The starting design is a nanobody modelled against a bacterial death-on-curing family toxin, part of a type II toxin-antitoxin system.

Target sequence: MTNRTEPRWVGEPTALALHDRQLAEHGGPSGIRDAGMLGSALARAVNQWSYGEDDLCALAAAYAFGLTRNHPFADGNKRTAWVTARLFLRKNGLSLSFEELDAIRTVERLAADELSEDELADWFRQHLA

Starting nanobody: QLQLVETGGGLVKPGGSLRLSCVVSGFTLLMYIMAWVRQAPGKELEWVSSIDNLDDDIYYEDSVKGRFTISTDNAKNTLYLQMSSLKPEDTAVYYCARLDDETFEFAYWGQGTQVTVSS

Computed backbone of the complex, before any changes:
């Protein structure tokens, strides 16, 4: 009998806190543009796991893809997507090592629909510390 | 090592202009939220302006809107603050700061550059 270890998830209170924290320090508009889109974005990883996805990097990619695509906040959606995915990995014992220009280009390609969710998962796998 | 070095401060008359520069090394400034923060004599630190090039977001404290412009030159890894219509109340030490991407606090600071606006 094989038991799957359920990941430690990033939920809506945490995602809101990450978003609100970054904006509180520099005066940007806070708050949710679309609460349903936020909930849907955060559910993406949990749903993938429930259907058998055990790869933490794939689940991290689901967070970043969902937040970037759904655009649930007024500002800071790309950064929130990036930091949420990294927090998910860190909560589950993984960290990333990367060149910063490469990470910037990857996030920009994701936001421009030029990088698939699977390609982002591969990028995370290739940059595990 | 992370390093932030501010330059461009000085003495200027009311109504004048200055451009502050912050050259950074040890990190790519495009990756991070960068800010200008100032401290007037005997006062607490006051956030002035922030730029997030990742999300293309720029923010200003209300009293400097329309007078100050934050920008970056990515090839030179340099952050700027163009200040115009300067007032005596803008007199302060101006710091360049980087937001920490784990704690979301401004944890990395330069040594500051003095701006004095006086008749």
């Amino acid at each position: 009998m094989t038991n799957r270890t359920e990941p430690r998830w990033v939920g809506e209170p945490t995602a809101l806190a990450l978003h609100d924290r970054q904006l509180a320090e520099h005066g940007g508009p806070s708050g949710i543009r679309d609460a349903g889109m936020l909930g849907s974005a955060l559910a993406r990883a949990v749903n993938q796991w429930s259907y058998g996805e055990d790869d933490l990097c794939a689940l991290a990619a689901a967070y970043a893809f969902g937040l970037t695509r759904n655009h649930p906040f007024a500002d800071g959606n790309k950064r929130t997507a990036w930091v949420t995915a990294r927090l998910f990995l860190r909560k589950n014992g993984l960290s990333l090592s990367f060149e910063e220009l490469d990470a910037i280009r990857t996030v920009e390609r994701l936001a421009a629909d030029e990088l698939s969710e699977d390609e982002l998962a591969d990028w995370f796998r290739q940059h595990l510390a | 090592q992370l390093q932030l070095v501010e330059t461009g401060g000085g003495l200027v008359k009311p109504g004048g202009s200055l451009r502050l520069s912050c050259v950074v090394s040890g990190f790519t400034l495009l990756m991070y939220i960068m800010a200008w923060v100032r401290q007037a004599p005997g006062k607490e630190l006051e956030w002035v302006s922030s730029i997030d090039n990742l999300d293309d977001d720029i923010y200003y404290e209300d009293s400097v809107k329309g007078r100050f412009t934050i920008s970056t030159d990515n090839a030179k890894n340099t952050l700027y603050l163009q200040m115009s219509s300067l007032k005596p109340e803008d007199t302060a030490v101006y710091y360049c700061a980087r937001l920490d991407d784990e704690t979301f606090e401004f944890a990395y600071w330069g040594q500051g550059t003095q701006v004095t606006v006086s008749s």

Numbering runs sequentially along each chain, without an antibody scheme. The binder's CDR1 loop lies against the target helix bearing Glu100 and Ile104. CDR2 meets the target stretch from Asp75 to Arg79, while CDR3 reaches target Arg21, Glu25, Arg86 and Arg90. All structures and binding outcomes here are computational estimates, and none has been measured. Each trial modifies the baseline, meaning the best design so far.

Problem: What follows from Asp52→Phe/Phe106→Tyr, in CDR2 and CDR3?

Solution: The pair is predicted to be harmful. Binder Asp52 forms a salt bridge with target Arg79, and Phe106 rests against target Glu25. The variant cannot be placed reliably, so the lost charge pairing is only a plausible cause.

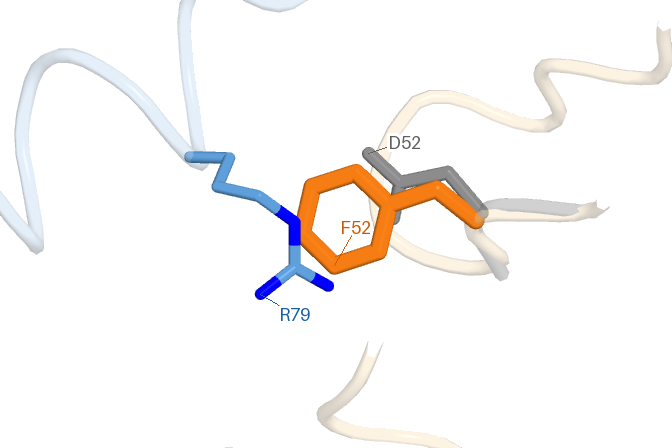
Asp52→Phe is overlaid on the earlier pose near target Arg79, with the old side chain gray, the new one orange and the target blue. Only one of the repeated predictions is pictured each time, with dashes for its possible hydrogen bonds; a bond that most other predictions lack is treated as absent in the text.

Problem: How does Leu99→Val/Phe106→Met fare in CDR3?

Solution: The calculation disfavors it. Both original side chains lean on target Glu25, and the variant has no dependable pose. A shorter valine and a flexible methionine may cover that surface less well.

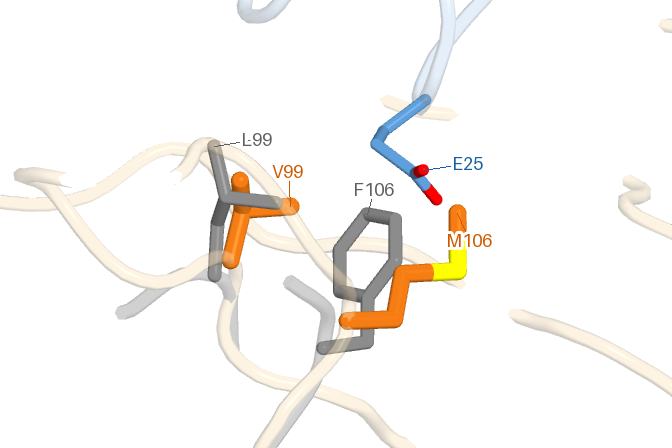
Leu99→Val/Phe106→Met is shown with target Glu25.

Problem: What does Glu102→Phe/Phe106→Tyr do in the same loop?

Solution: The modelled interface improves greatly, and this becomes the baseline. Binder Glu102 pairs with target Arg90, whereas Phe102 lies across target Val83, Arg86, Leu87 and Arg90. Binder Tyr106 only grazes target Glu25 and His26. Covering a partly nonpolar helix face probably outweighs the lost salt bridge, although neither substitution is tested alone.

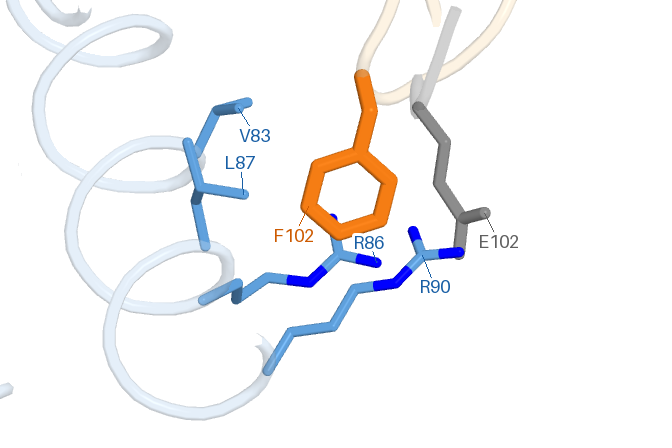
Glu102→Phe is shown with target Val83, Arg86, Leu87 and Arg90.

Problem: What is the effect of Asp52→Glu in CDR2?

Solution: It is predicted to be very harmful. The aspartate sits against target Arg79 and pairs with its charge, but glutamate yields no reliable pose. Since the charge is unchanged, the extra length probably misplaces the carboxylate.

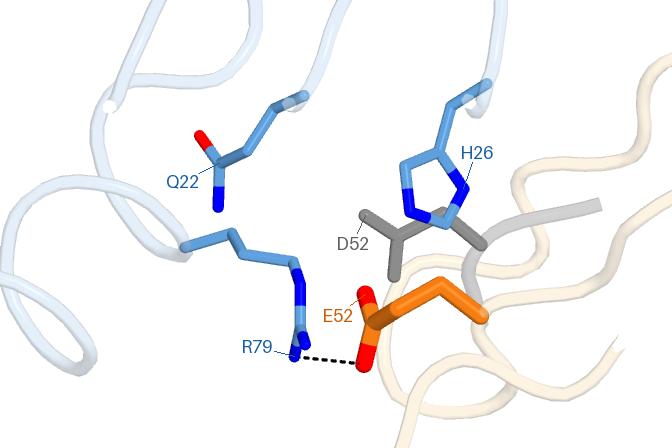
Asp52→Glu appears beside target Gln22, His26 and Arg79.

Problem: How does the design respond to Leu54→Asp/Asp101→Gln, in CDR2 and CDR3?

Solution: The modelled interface deteriorates sharply. Binder Leu54 nestles against target Lys78, Arg79 and Val107, while Asp101 forms a salt bridge with target Arg86. The variant's placement is uncertain, and losing either the nonpolar packing or the charge pair could be responsible.

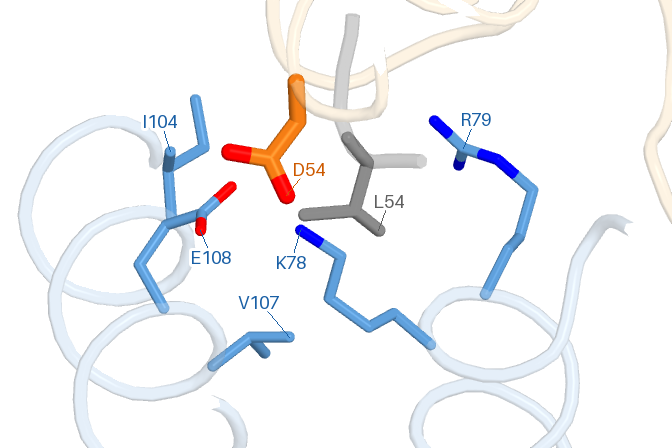
Leu54→Asp is overlaid on the earlier pose near target Lys78, Arg79 and Val107.

Problem: What comes of Ser50→Gln/Leu54→Thr, both in CDR2?

Solution: The calculation strongly disfavors the pair. Binder Ser50 touches target His26, and glutamine may crowd that spot. Threonine may also be too short and polar to replace leucine against target Val107. No trustworthy pose emerges to distinguish these possibilities.

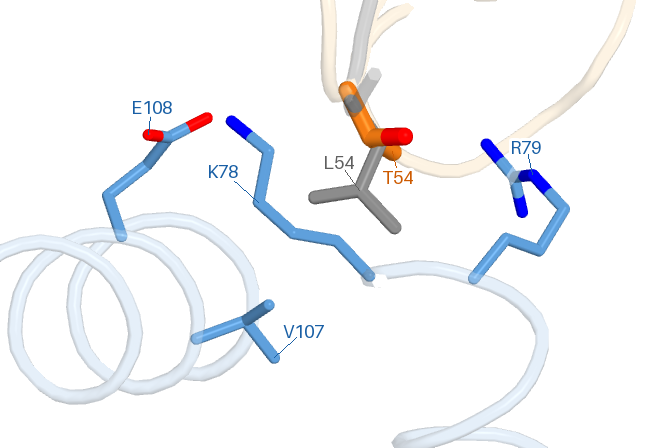
Leu54→Thr is overlaid on the earlier pose near target Lys78, Arg79, Val107 and Glu108.

Problem: What happens with Ile33→Thr in CDR1?

Solution: The substitution is predicted to be very harmful. Isoleucine lies against target Arg79, and the threonine variant has no settled placement. Both side chains are beta-branched, which suggests that isoleucine's larger nonpolar surface is what matters.

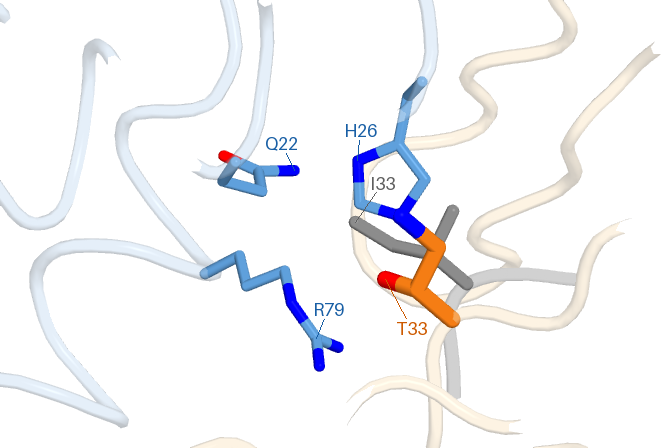
Ile33→Thr is shown with target Gln22, His26 and Arg79.

Problem: How does Tyr59→His in CDR2 compare with the baseline?

Solution: The modelled interface deteriorates greatly. Tyrosine spans target His26 through Pro29 and hydrogen-bonds to target Asp75, whereas histidine merely brushes target Leu23. The smaller ring apparently cannot supply the same coverage or reach.

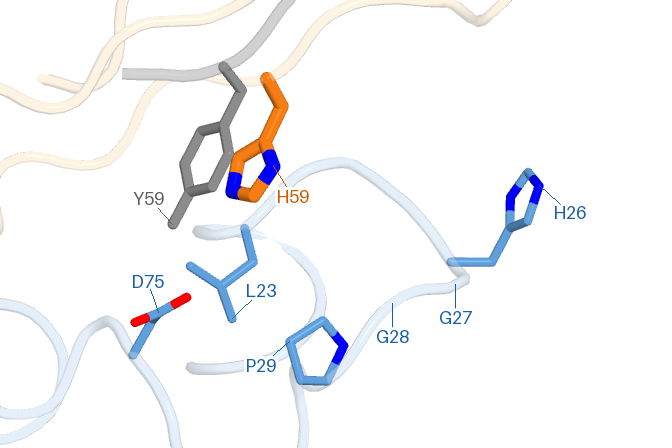
Tyr59→His appears with target Leu23, His26 through Pro29, and Asp75.

Problem: What does Asp101→Asn do in CDR3?

Solution: It is strongly disfavored by the calculation. Asparagine keeps roughly the same shape but cannot form the salt bridge to target Arg86, and no reliable pose results. This points to a need for negative charge, consistent with the earlier trial containing glutamine here.

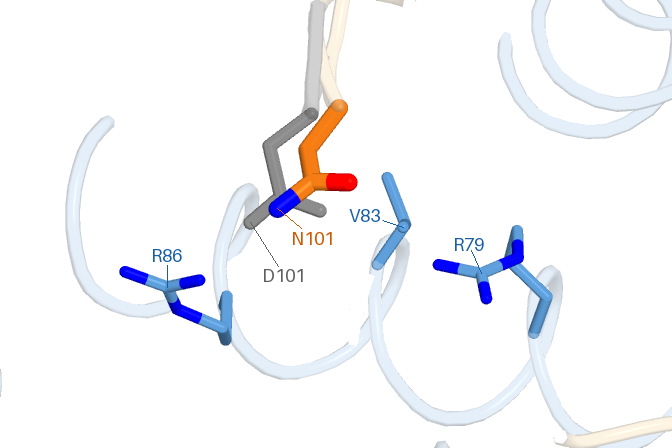
Asp101→Asn is shown with target Arg79, Val83 and Arg86.

Problem: Back in CDR2, what follows from Asp52→Ala?

Solution: It is predicted to be very harmful. Alanine gives up the salt bridge to target Arg79 and makes no lasting contact. Binder Asp101 now pairs with that arginine, apparently without making up the loss. Together with the glutamate and phenylalanine variants, this suggests that position 52 needs both aspartate's charge and its size.

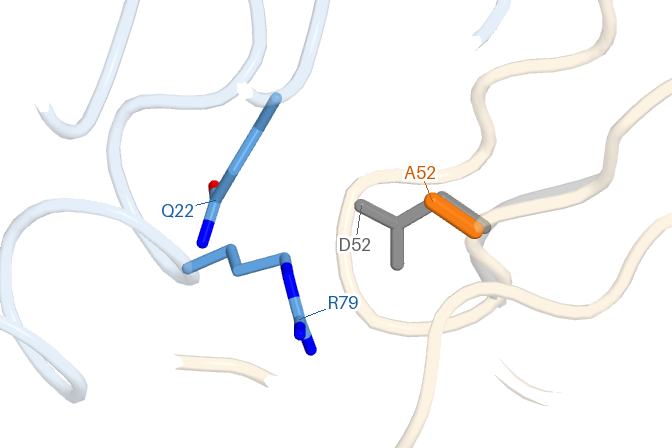
Asp52→Ala appears beside target Gln22 and Arg79.

Problem: How does Leu30→Tyr/Thr103→Ser fare, in CDR1 and CDR3?

Solution: The calculation disfavors it. Binder Leu30 only skims target Arg79 and Ile104, while tyrosine rests on that isoleucine and hydrogen-bonds to target Glu108. Serine loses threonine's faint touch on target Arg21. Other contacts are both gained and lost, leaving no clear explanation.

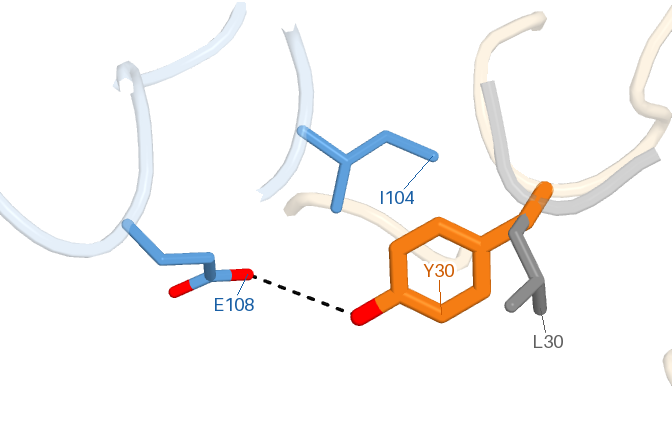
Leu30→Tyr is shown with target Ile104 and Glu108.

Problem: What is the effect of Phe104→Gly in CDR3?

Solution: It is predicted to be helpful and is carried forward. The ring's packing against target Leu18, Arg21, Gln22 and Arg79 gives way to a backbone hydrogen bond to target His26, and binder Asp101 gains contact with target Val83. Glycine may let the loop settle in a way that the bulky ring prevents.

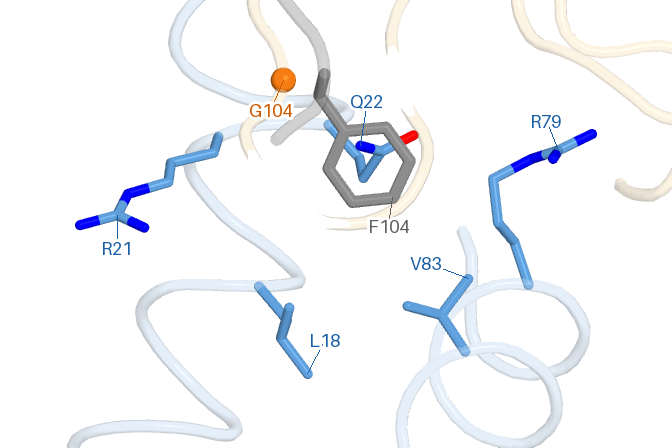
Phe104→Gly appears with target Leu18, Arg21, Gln22, Arg79 and Val83.

Problem: What comes of Met31→Phe/Leu99→Lys, in CDR1 and CDR3?

Solution: The calculation favors the pair, which joins the baseline. Binder Phe31 keeps methionine's contacts, including target Trp82, Ala103 and Ile104, and adds target Phe98. Where Leu99 touches target His26, lysine forms a salt bridge with target Glu25 and hydrogen-bonds to the backbone of target Arg21 and Gln22. A ring in a largely nonpolar patch and an amine among oxygens both seem well matched, but this trial cannot divide the credit.

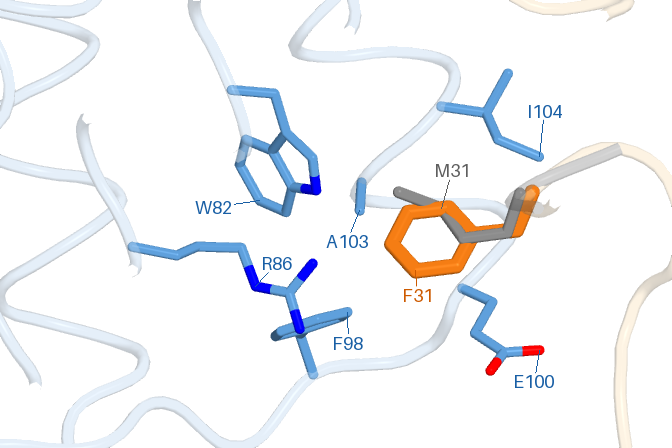
Met31→Phe is shown with target residues including Trp82, Phe98, Ala103 and Ile104.

Problem: How does the design respond to Phe102→Asp in CDR3?

Solution: The modelled interface deteriorates sharply. Aspartate forms a salt bridge with target Arg90 but abandons the ring's packing against target Val83, Arg86 and Leu87. As with the original glutamate, a charge pair seems a poor substitute for nonpolar coverage.

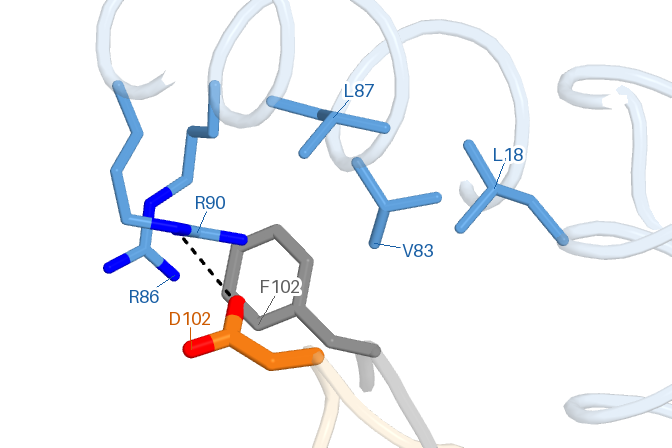
Phe102→Asp appears with target Leu18, Val83, Arg86, Leu87 and Arg90.

Problem: What happens with Leu54→Phe/Gly104→Ser, in CDR2 and CDR3?

Solution: The pair is predicted to be very harmful. Phenylalanine keeps leucine's contacts and adds target Trp82 and Ile104. Glycine by now only grazes target Arg21 and Glu25, whereas serine presses on that arginine and hydrogen-bonds to target Gln22. The added contacts do not explain the outcome, though binder Phe102 loses a backbone hydrogen bond to target Arg21, perhaps signalling a displaced loop.

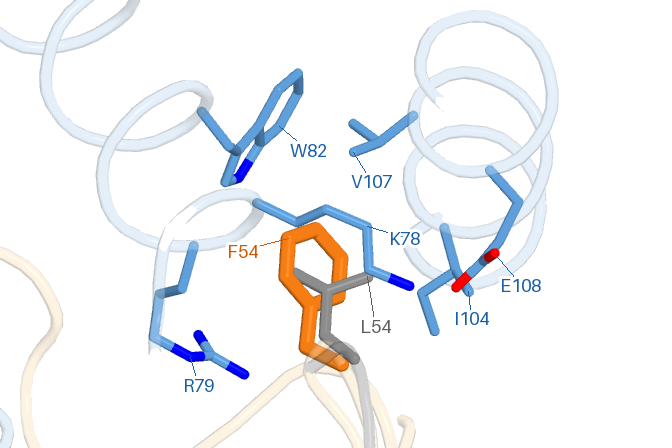
Leu54→Phe is shown with target residues including Lys78, Trp82, Ile104 and Val107.

Problem: What does the CDR3 reversal Lys99→Leu do?

Solution: It is disfavored by the calculation. Leucine just brushes target Gln22 and His26, losing lysine's salt bridge and hydrogen bonds, and binder Tyr106 loses its hydrogen bond to target Glu25. Because binder Phe31 stays, this isolates a contribution from lysine, probably through that polar network.

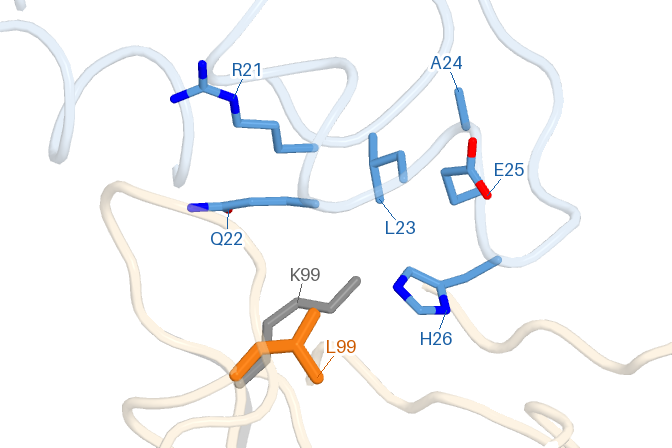
Lys99→Leu appears beside target Arg21 through His26.

Problem: How does Phe102→Trp/Gly104→Asn fare in CDR3?

Solution: The modelled interface deteriorates greatly. Tryptophan retains target Arg86 and Leu87 and reaches Arg90, but loses target Val83 and the backbone hydrogen bond to target Arg21. Asparagine rests against Arg21, which glycine hardly meets. Extra bulk at either position may shift the loop.

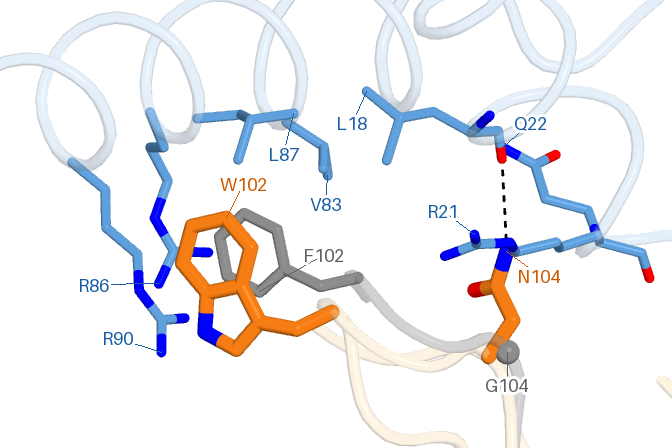
Phe102→Trp/Gly104→Asn is shown with target residues including Arg21, Val83, Arg86, Leu87 and Arg90.

The best design overall carries Met31→Phe/Leu99→Lys/Glu102→Phe/Phe104→Gly/Phe106→Tyr, and the calculation strongly favors it over the start.

Final nanobody: QLQLVETGGGLVKPGGSLRLSCVVSGFTLLFYIMAWVRQAPGKELEWVSSIDNLDDDIYYEDSVKGRFTISTDNAKNTLYLQMSSLKPEDTAVYYCARKDDFTGEYAYWGQGTQVTVSS

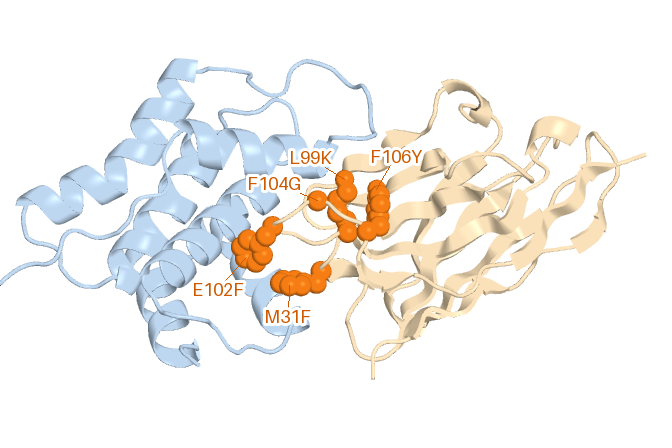
The final complex shows the target in pale blue and the binder in pale orange, with side chains that differ from the start as orange spheres.

Against this target, the predictions favor short acidic side chains at binder positions 52 and 101, facing target Arg79 and Arg86, and a lysine at 99, facing target Glu25. Around these charges they favor isoleucine at 33, tyrosine at 59, and phenylalanine at 102 over target Val83 and Leu87, with glycine at 104 apparently giving CDR3 room. Binder Phe31, Leu54 and Tyr106 also belong to the preferred interface, though their evidence comes only from paired substitutions.

The predictions argue against lengthening or removing the acid at binder position 52, neutralizing 101, putting smaller polar residues at 33 or 59, placing an acid at 102, or keeping a bulky ring at 104. They appear to reward a close match of size and charge more than added contacts alone.